# Reading the interface of a minibinder against deoxyribose-phosphate aldolase

The target was deoxyribose-phosphate aldolase from Streptococcus agalactiae serotype V.

Target sequence: MEVKDILKTVDHTLLATTATWPEIQTILDDAMAYETASACIPASYVKKAAEYVSGKLAICTVIGFPNGYSTTAAKVFECQDAIKNGADEIDMVINLTDVKNGDFDTVEEEIRQIKAACQDHILKVIVETCQLTKEELIELCGVVTRSGADFIKTSTGFSTAGATFEDVEVMAKYVGEGVKIKAAGGISSLEDAEKFIALGASRLGTSRIIKIVKNQKVEEGTY

Starting binder: GKTAADVDAAVQELRRVAGDDFDDDWIQNALQNAMLTAANFDQLYEKIQQIIAYTERRLRDRQ

Modelled complex:
């Protein structure tokens, strides 16, 4: 597949806790120049970023991130505030304590409430696959599907592992109609990106793909 | 239990395994979060070993 087709799936991401506005500006400029699906940035930058891009780029942000165990009411408020400030897409983290307690109905209800707060904006649900058994992941595919969310997403990028090909294979097999897949964390080559897409990912959360494309230009003598 | 020296050695192993990828945002974010959330050196060491294992898996899967 062509590099531009990979880039169209990318949520170009900077979520470092110390990220400066100039670093966020670089993320936004590169996302626009390389025509990625979105830029994914900390919630505190959403308003400034939305003003800066002036509608030329979708803005994604995160809620309940990265630990997932803030209250549902707090996550609903974060979602509403981000949308008010100009976010186009929201990535939420589930409360893994509910999963480990076997309380999947609580997880489903939380996602329903957050999706209602998102209205027609895209909601992506991070399940943090490296912390799950295969059986828990399969159950969560059903939970996300029944909740009405738009995407299931593998990883925050802040835990001990990111996306695996097995994660995306399981997700592709078990998600219902209408749920797309985002792979995130550790996507650090074009070959991996192509394989995640071939396995069923419709979005890739990464900061690395644009860096790789820039380095290909340098290696080809395009100084 | 594990000591600060054991943790430092684990970080150096991660750097060796990851090569140029060591400065990748996800590795740095995962490592920083492990340092902030681990209750003791044993937990920190184990988290770093998990990051190493995942990094090795990703490099192997590219082939």
């Amino acid at each position: 597949m062509e590099v531009k087709d990979i880039l169209k799936t990318v949520d170009h991401t900077l979520l470092a806790t110390t990220a400066t506005w100039p670093e966020i500006q670089t993320i936004l400029d590169d996302a626009m120049a390389y025509e990625t699906a979105s830029a994914c940035i900390p919630a505190s930058y959403v308003k400034k970023a939305a003003e800066y891009v002036s509608g030329k780029l979708a803005i994604c942000t995160v809620i309940g991130f990265p630990n997932g165990y803030s209250t549902t009411a707090a996550k609903v408020f974060e979602c509403q505030d981000a949308i008010k400030n100009g976010a186009d897409e929201i990535d939420m983290v589930i409360n893994l304590t509910d999963v480990k307690n076997g309380d999947f109905d609580t997880v489903e209800e939380e996602i329903r409430q957050i999706k209602a707060a998102c209205q027609d904006h895209i909601l992506k649900v991070i399940v943090e696959t490296c912390q799950l058994t295969k059986e828990e992941l399969i159950e969560l595919c059903g939970v996300v599907t029944r909740s009405g969310a738009d995407f299931i997403k593998t990883s925050t990028g802040f835990s001990t592992a990111g996306a695996t090909f097995e994660d995306v294979e399981v997700m592709a097999k078990y998600v219902g109609e209408g749920v797309k897949i985002k792979a995130a964390g550790g996507i650090s080559s074009l070959e991996d990106a192509e394989k995640f897409i071939a396995l069923g990912a419709s979005r890739l959360g990464t900061s690395r793909i644009i860096k790789i494309v820039k380095n290909q230009k340098v290696e080809e003598g395009t100084y | 239990g594990k000591t600060a020296a054991d943790v430092d050695a684990a970080v150096q192993e991660l750097r060796r395994v990851a090569g140029d990828d060591f400065d990748d945002d996800w590795i740095q974010n995962a490592l920083q979060n492990a340092m902030l959330t681990a209750a003791n050196f044993d937990q920190l060491y184990e988290k770093i070993q998990q990051i190493i294992a995942y990094t090795e898996r990703r490099l192997r899967d590219r082939q």

The structures and binding effects described here, however plausible, were computed rather than measured.

## The Arg208 contact

For the D21E/D24N mutant, binding was expected to be weaker than that of the starting design, which remained the baseline. The binder's loop residues Asp21 and Asp24 had both formed salt bridges with target Arg208. Glu21 kept its bridge, but neutral Asn24 merely rested against the arginine, and binder Trp26 and Tyr54 lost some packing. Lost charge pairing was a plausible cause, though the substitutions were not tested separately.

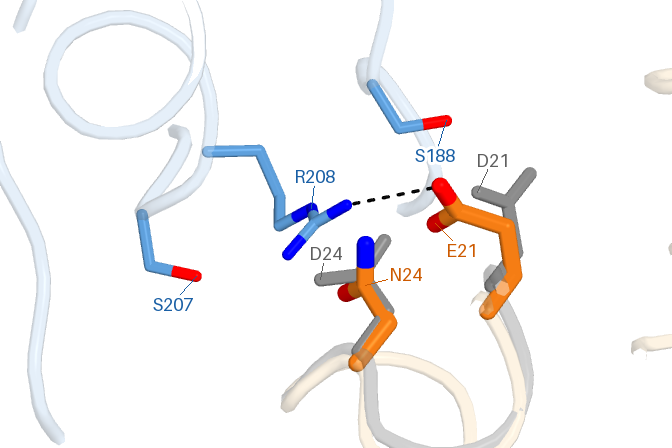
D21E and D24N near target Ser207 and Arg208, with old side chains in gray, new ones in orange and target residues in blue. Dashes in these pictures mark polar contacts in a single prediction; a bond that most other predictions lack is treated as absent in the text.

## The glycine-rich loops and Phe165

Judged against the baseline, W26L/N29F/R58F conferred greatly diminished predicted binding. In binder helix 2, Trp26 had lain against target Ala161, Gly185 and Gly186, and Asn29 against Phe158. In helix 3, Arg58 had touched target Phe165 and paired with Asp192. The mutant gave up both a broad ring and a charge. It could not be placed reliably on the target, so its new contacts were unknown.

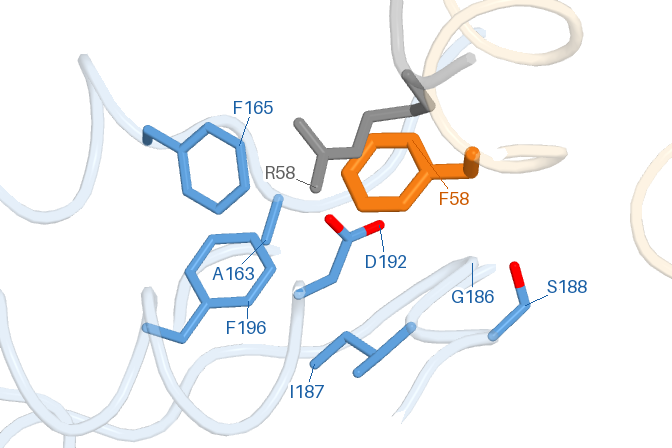
R58F with target residues including Phe165, Asp192 and Phe196.

Modelling W26H/I51Q/R58I suggested far poorer binding. Histidine offered a smaller, more polar ring, glutamine replaced a helix 3 hydrophobe that had met target Thr160, and isoleucine could not pair with target Asp192. Any of these might have mattered, but no dependable bound arrangement emerged.

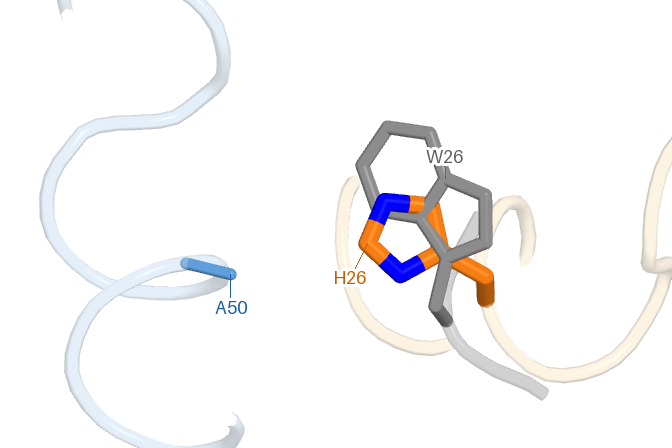
W26H, with the old binder laid onto the new pose and target Ala50 drawn.

W26F/K47L, applied to the starting binder, yielded a tighter predicted binder and became the baseline. Phe26 kept the contacts with target Ala161, Gly185 and Gly186 and added Gly157 and Gly162. Glycines leave backbone exposed for a flat ring to lie against, and phenylalanine may have fitted this surface more neatly. In helix 3, Leu47 leaned on target Thr160 as lysine had, but without a charge. Neither substitution could be credited alone.

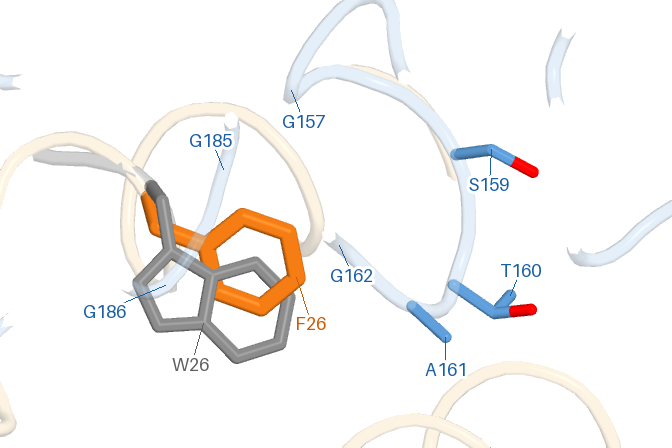
W26F among target Gly157, Ala161, Gly162, Gly185 and Gly186.

Incorporating R58Y/D61M/Q63H was predicted to reduce affinity sharply. Binder Arg58 and Asp61, late in helix 3, had both rested on target Phe165, while the terminal Gln63 had no lasting contact. Tyrosine and methionine might look like natural partners for phenylalanine, yet the mutant's position on the target was uncertain, leaving no contacts to explain the loss.

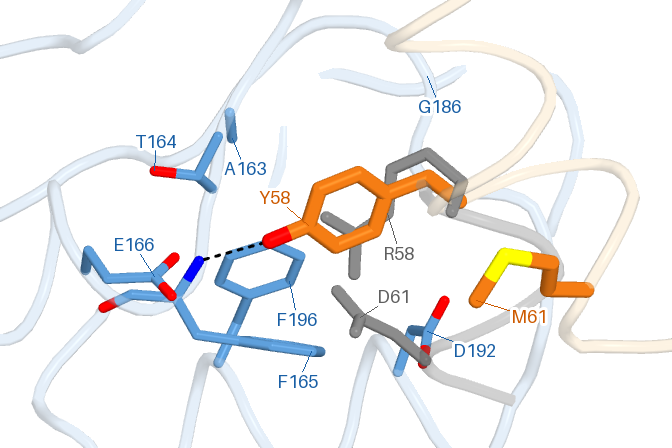
R58Y and D61M near target Phe165, Glu166, Asp192 and Phe196.

For F26A/N29Y/Y54S, expected binding was far weaker than the baseline's. Binder Tyr54, in helix 3, had covered target Ala161, Gly162 and Ala163 and hydrogen-bonded to the backbone of Ala163 and Gly185. Shrinking it together with Phe26 probably hollowed out the centre of the interface. Tyrosine at binder position 29, formerly beside target Phe158, did not compensate, and no convincing complex was found.

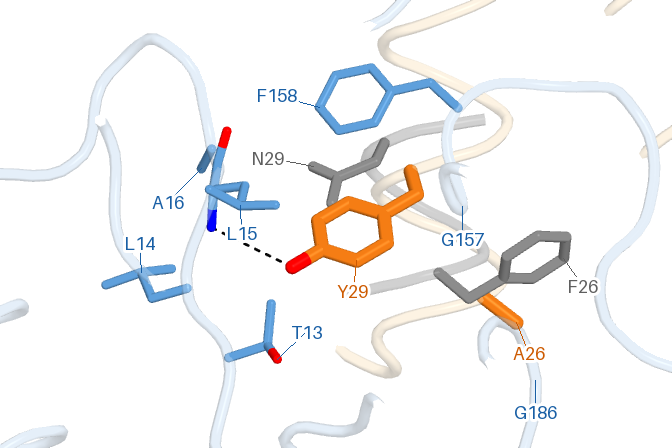
N29Y and F26A with target residues including Leu14, Gly157, Phe158 and Gly186.

## Around the rim and back to Gly157

Judged against the baseline, R16E/Q43T conferred essentially no change in predicted binding and was not kept. Neither binder position, in helices 1 and 3 respectively, engaged the target consistently before or after, which may explain why even a charge reversal was tolerated.

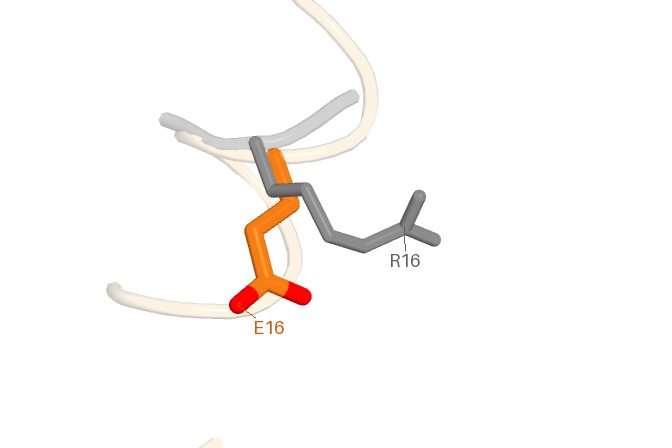
R16E, with no target residue close enough to be drawn.

Modelling I27H/Q43E/R57Q suggested better binding, and this mutant became the baseline. Binder Arg57, in helix 3, had lain against target Thr164 and formed a salt bridge with Glu166, whereas Gln57 only grazed Thr164. Binder positions 27 and 43 had no persistent contact in either form, and Phe26 lost touch with target Gly162. The contacts did not explain the gain, although the salt bridge was evidently dispensable in this combination.

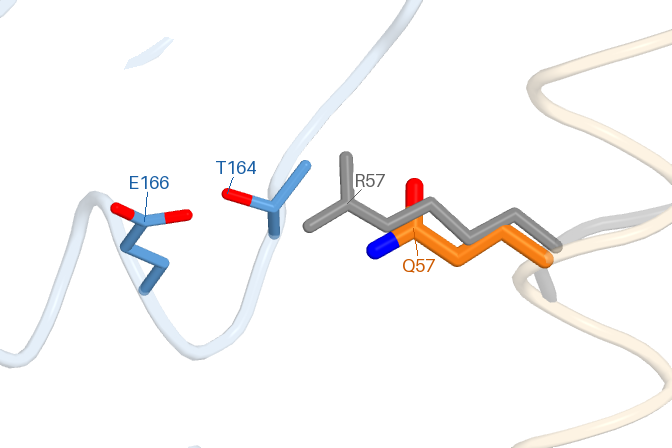
R57Q beside target Thr164 and Glu166.

F26W/L47K/Q49R, applied to this baseline, yielded a looser predicted binder. Binder Trp26 gained a hydrogen bond to the backbone of target Gly157 and contact with Thr160, which Lys47 also touched, as leucine had. Binder Asp24 added a salt bridge to target Lys211, while position 49 stayed out of contact. Added contacts thus did not guarantee improvement. The result agreed with the earlier preference for Phe26 with Leu47, although Q49R might also have contributed.

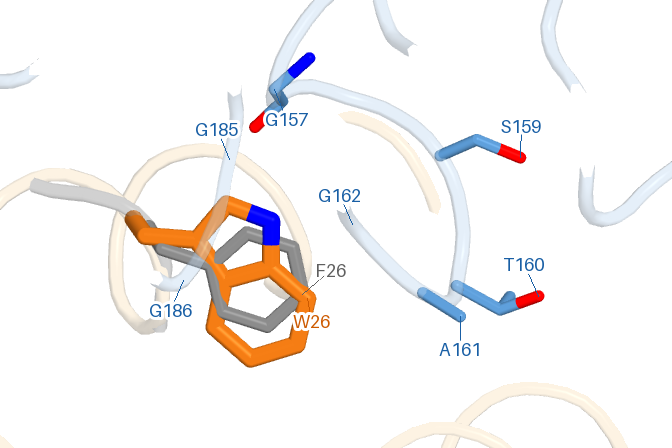
F26W among target Gly157, Thr160, Ala161, Gly185 and Gly186.

Incorporating K2P/F41P left predicted affinity about the same, and the baseline stood. Neither binder position held a contact before or after, although binder Asn33 stopped packing against target Phe158. Proline often disrupts helices, but these sites, in the opening loop and near the start of helix 3, were probably forgiving places for it.

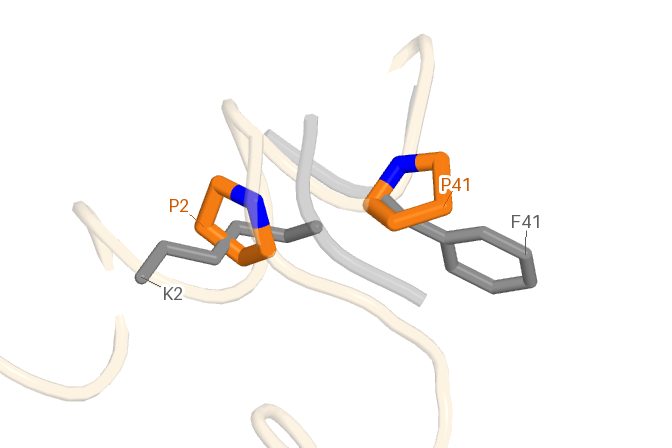
K2P and F41P, with no target residue near enough to be shown.

## Along Ser159 and Thr160

For R15I/A30S/F41P, binding was expected to be slightly stronger, and all three substitutions entered the baseline. Binder Ser30, in helix 2, brushed target Gly157, Phe158 and Ser159 just as alanine had. Binder positions 15 and 41 remained outside the interface, so the contacts offered no clear reason for this small gain.

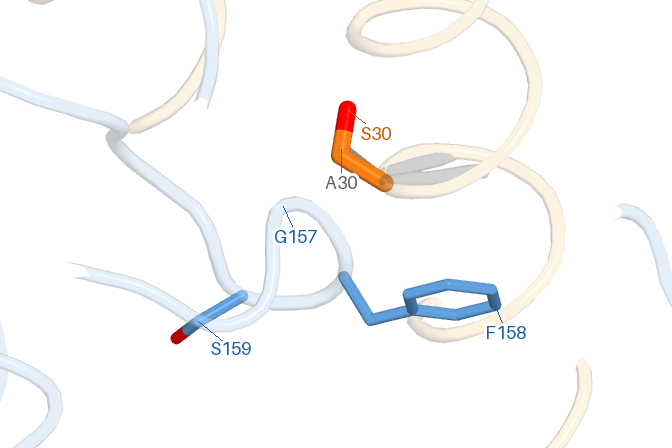
A30S beside target Gly157, Phe158 and Ser159.

Judged against the new baseline, I15R/Q49R/I51R conferred diminished predicted binding. Binder Arg51 kept isoleucine's contact with target Thr160 and added hydrogen bonds to the backbone of Gly157, Ser159 and Thr160, while positions 15 and 49 remained unengaged. Binder Asp24 gained contacts with target Arg208 and Lys211, and Phe26 traded target Ala161 for Gly162. However, binder Asp25 and Arg62 lost their hydrogen bonds to target Ser207 and Ser188. Accommodating the long Arg51 may have shifted the binder at their expense.

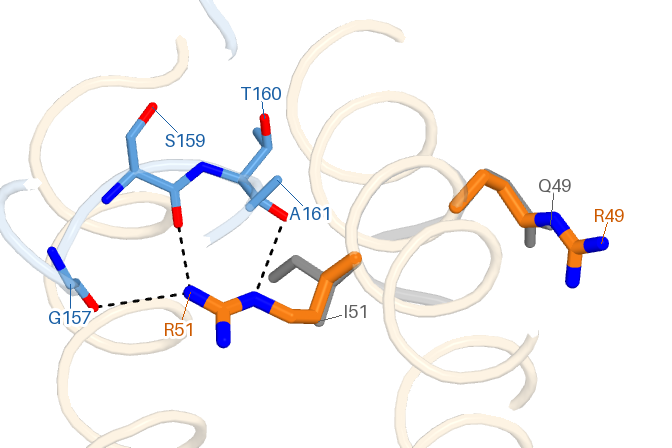
I51R and Q49R with target Gly157, Ser159, Thr160 and Ala161.

Modelling F26N/S30R/R62E suggested far poorer binding. Binder Asn26 scarcely reached the target glycines that phenylalanine had covered, although Arg30 spread over target Phe158 to Ala161 and bonded to the Ser159 backbone. Binder Glu62 kept the hydrogen bond to target Ser188 but brought negative charge near Asp192. Binder Asp25, Leu47 and Tyr54 also lost contacts. The missing ring and charge repulsion were both plausible causes.

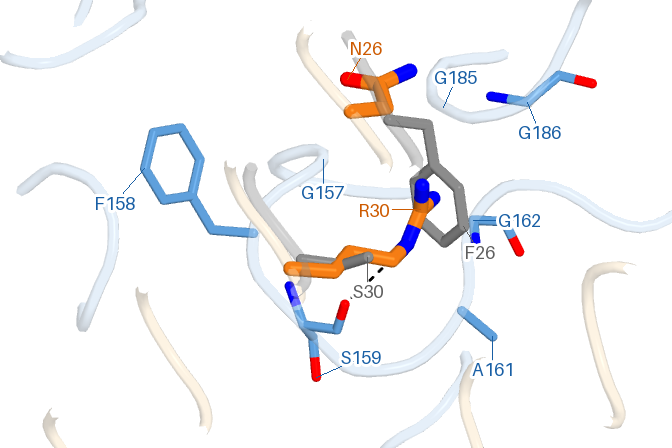
S30R and F26N with target residues including Gly157, Phe158, Ser159, Gly185 and Gly186.

D21N/L47Q/Q50S, applied to the baseline, yielded a looser predicted binder. Binder Asn21 made a hydrogen bond to target Arg208 in place of a salt bridge. Binder Gln47 and Ser50 still touched target Thr160, but the hydrogen bond from Gln50 was gone. New links from the binder's Asp20 backbone to target Arg208, and from Asp23 to target Lys211, apparently did not compensate. As with D24N, neutralizing a partner of Arg208 accompanied a loss.

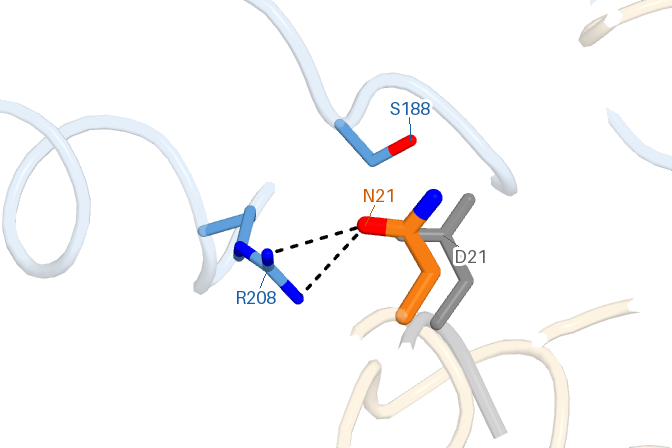
D21N near target Ser188 and Arg208.

Incorporating S30A/M35R/I48L did not appreciably alter predicted affinity, and the mutant was not adopted. Binder Ala30 skimmed target Gly157 to Ser159 as serine had, and positions 35 and 48 made no sustained contact either way. This suggested that the serine hydroxyl mattered little.

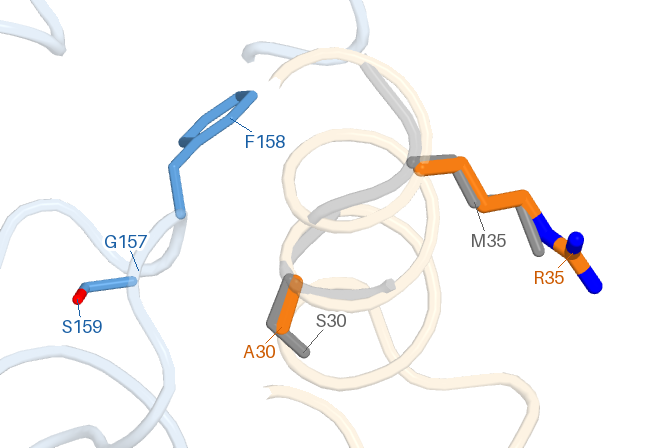
S30A and M35R with target Gly157, Phe158 and Ser159.

## The whole interface

The best design was the baseline established by R15I/A30S/F41P, which also carried W26F, K47L, I27H, Q43E and R57Q. Its predicted binding was far better than the starting design's, and its interface was modelled with moderate confidence.

Final binder: GKTAADVDAAVQELIRVAGDDFDDDFHQNSLQNAMLTAANPDELYELIQQIIAYTEQRLRDRQ

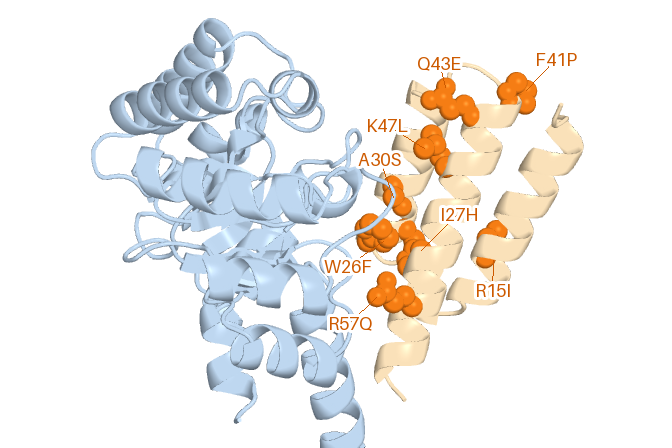
The final complex, with the target in pale blue, the binder in pale orange and side chains that differ from the start as orange spheres.

The predictions favored aromatic rings against the target's glycine-rich loops: Phe26 for packing, and Tyr54 for packing and backbone hydrogen bonds. Around target Thr160 they favored nonpolar Leu47 and Ile51 with hydrogen-bonding Gln50. Binder Asn29 and Asn33 met target Phe158, and a small residue, alanine or serine, suited position 30.

At the edges, the favored binder offered acidic Asp21 and Asp24 to target Arg208, and Asp25 to Ser207. Its Arg58 and Asp61 lay against target Phe165, with Arg58 also pairing with target Asp192 and Arg62 bonding to Ser188.

Because substitutions came in groups, these individual preferences remained inferences. Taken together, the predictions argued against shrinking the central rings, neutralizing the partners of target Arg208, replacing binder Arg58, placing an acid near target Asp192, or putting arginine at binder positions 30 or 51, even where it added hydrogen bonds.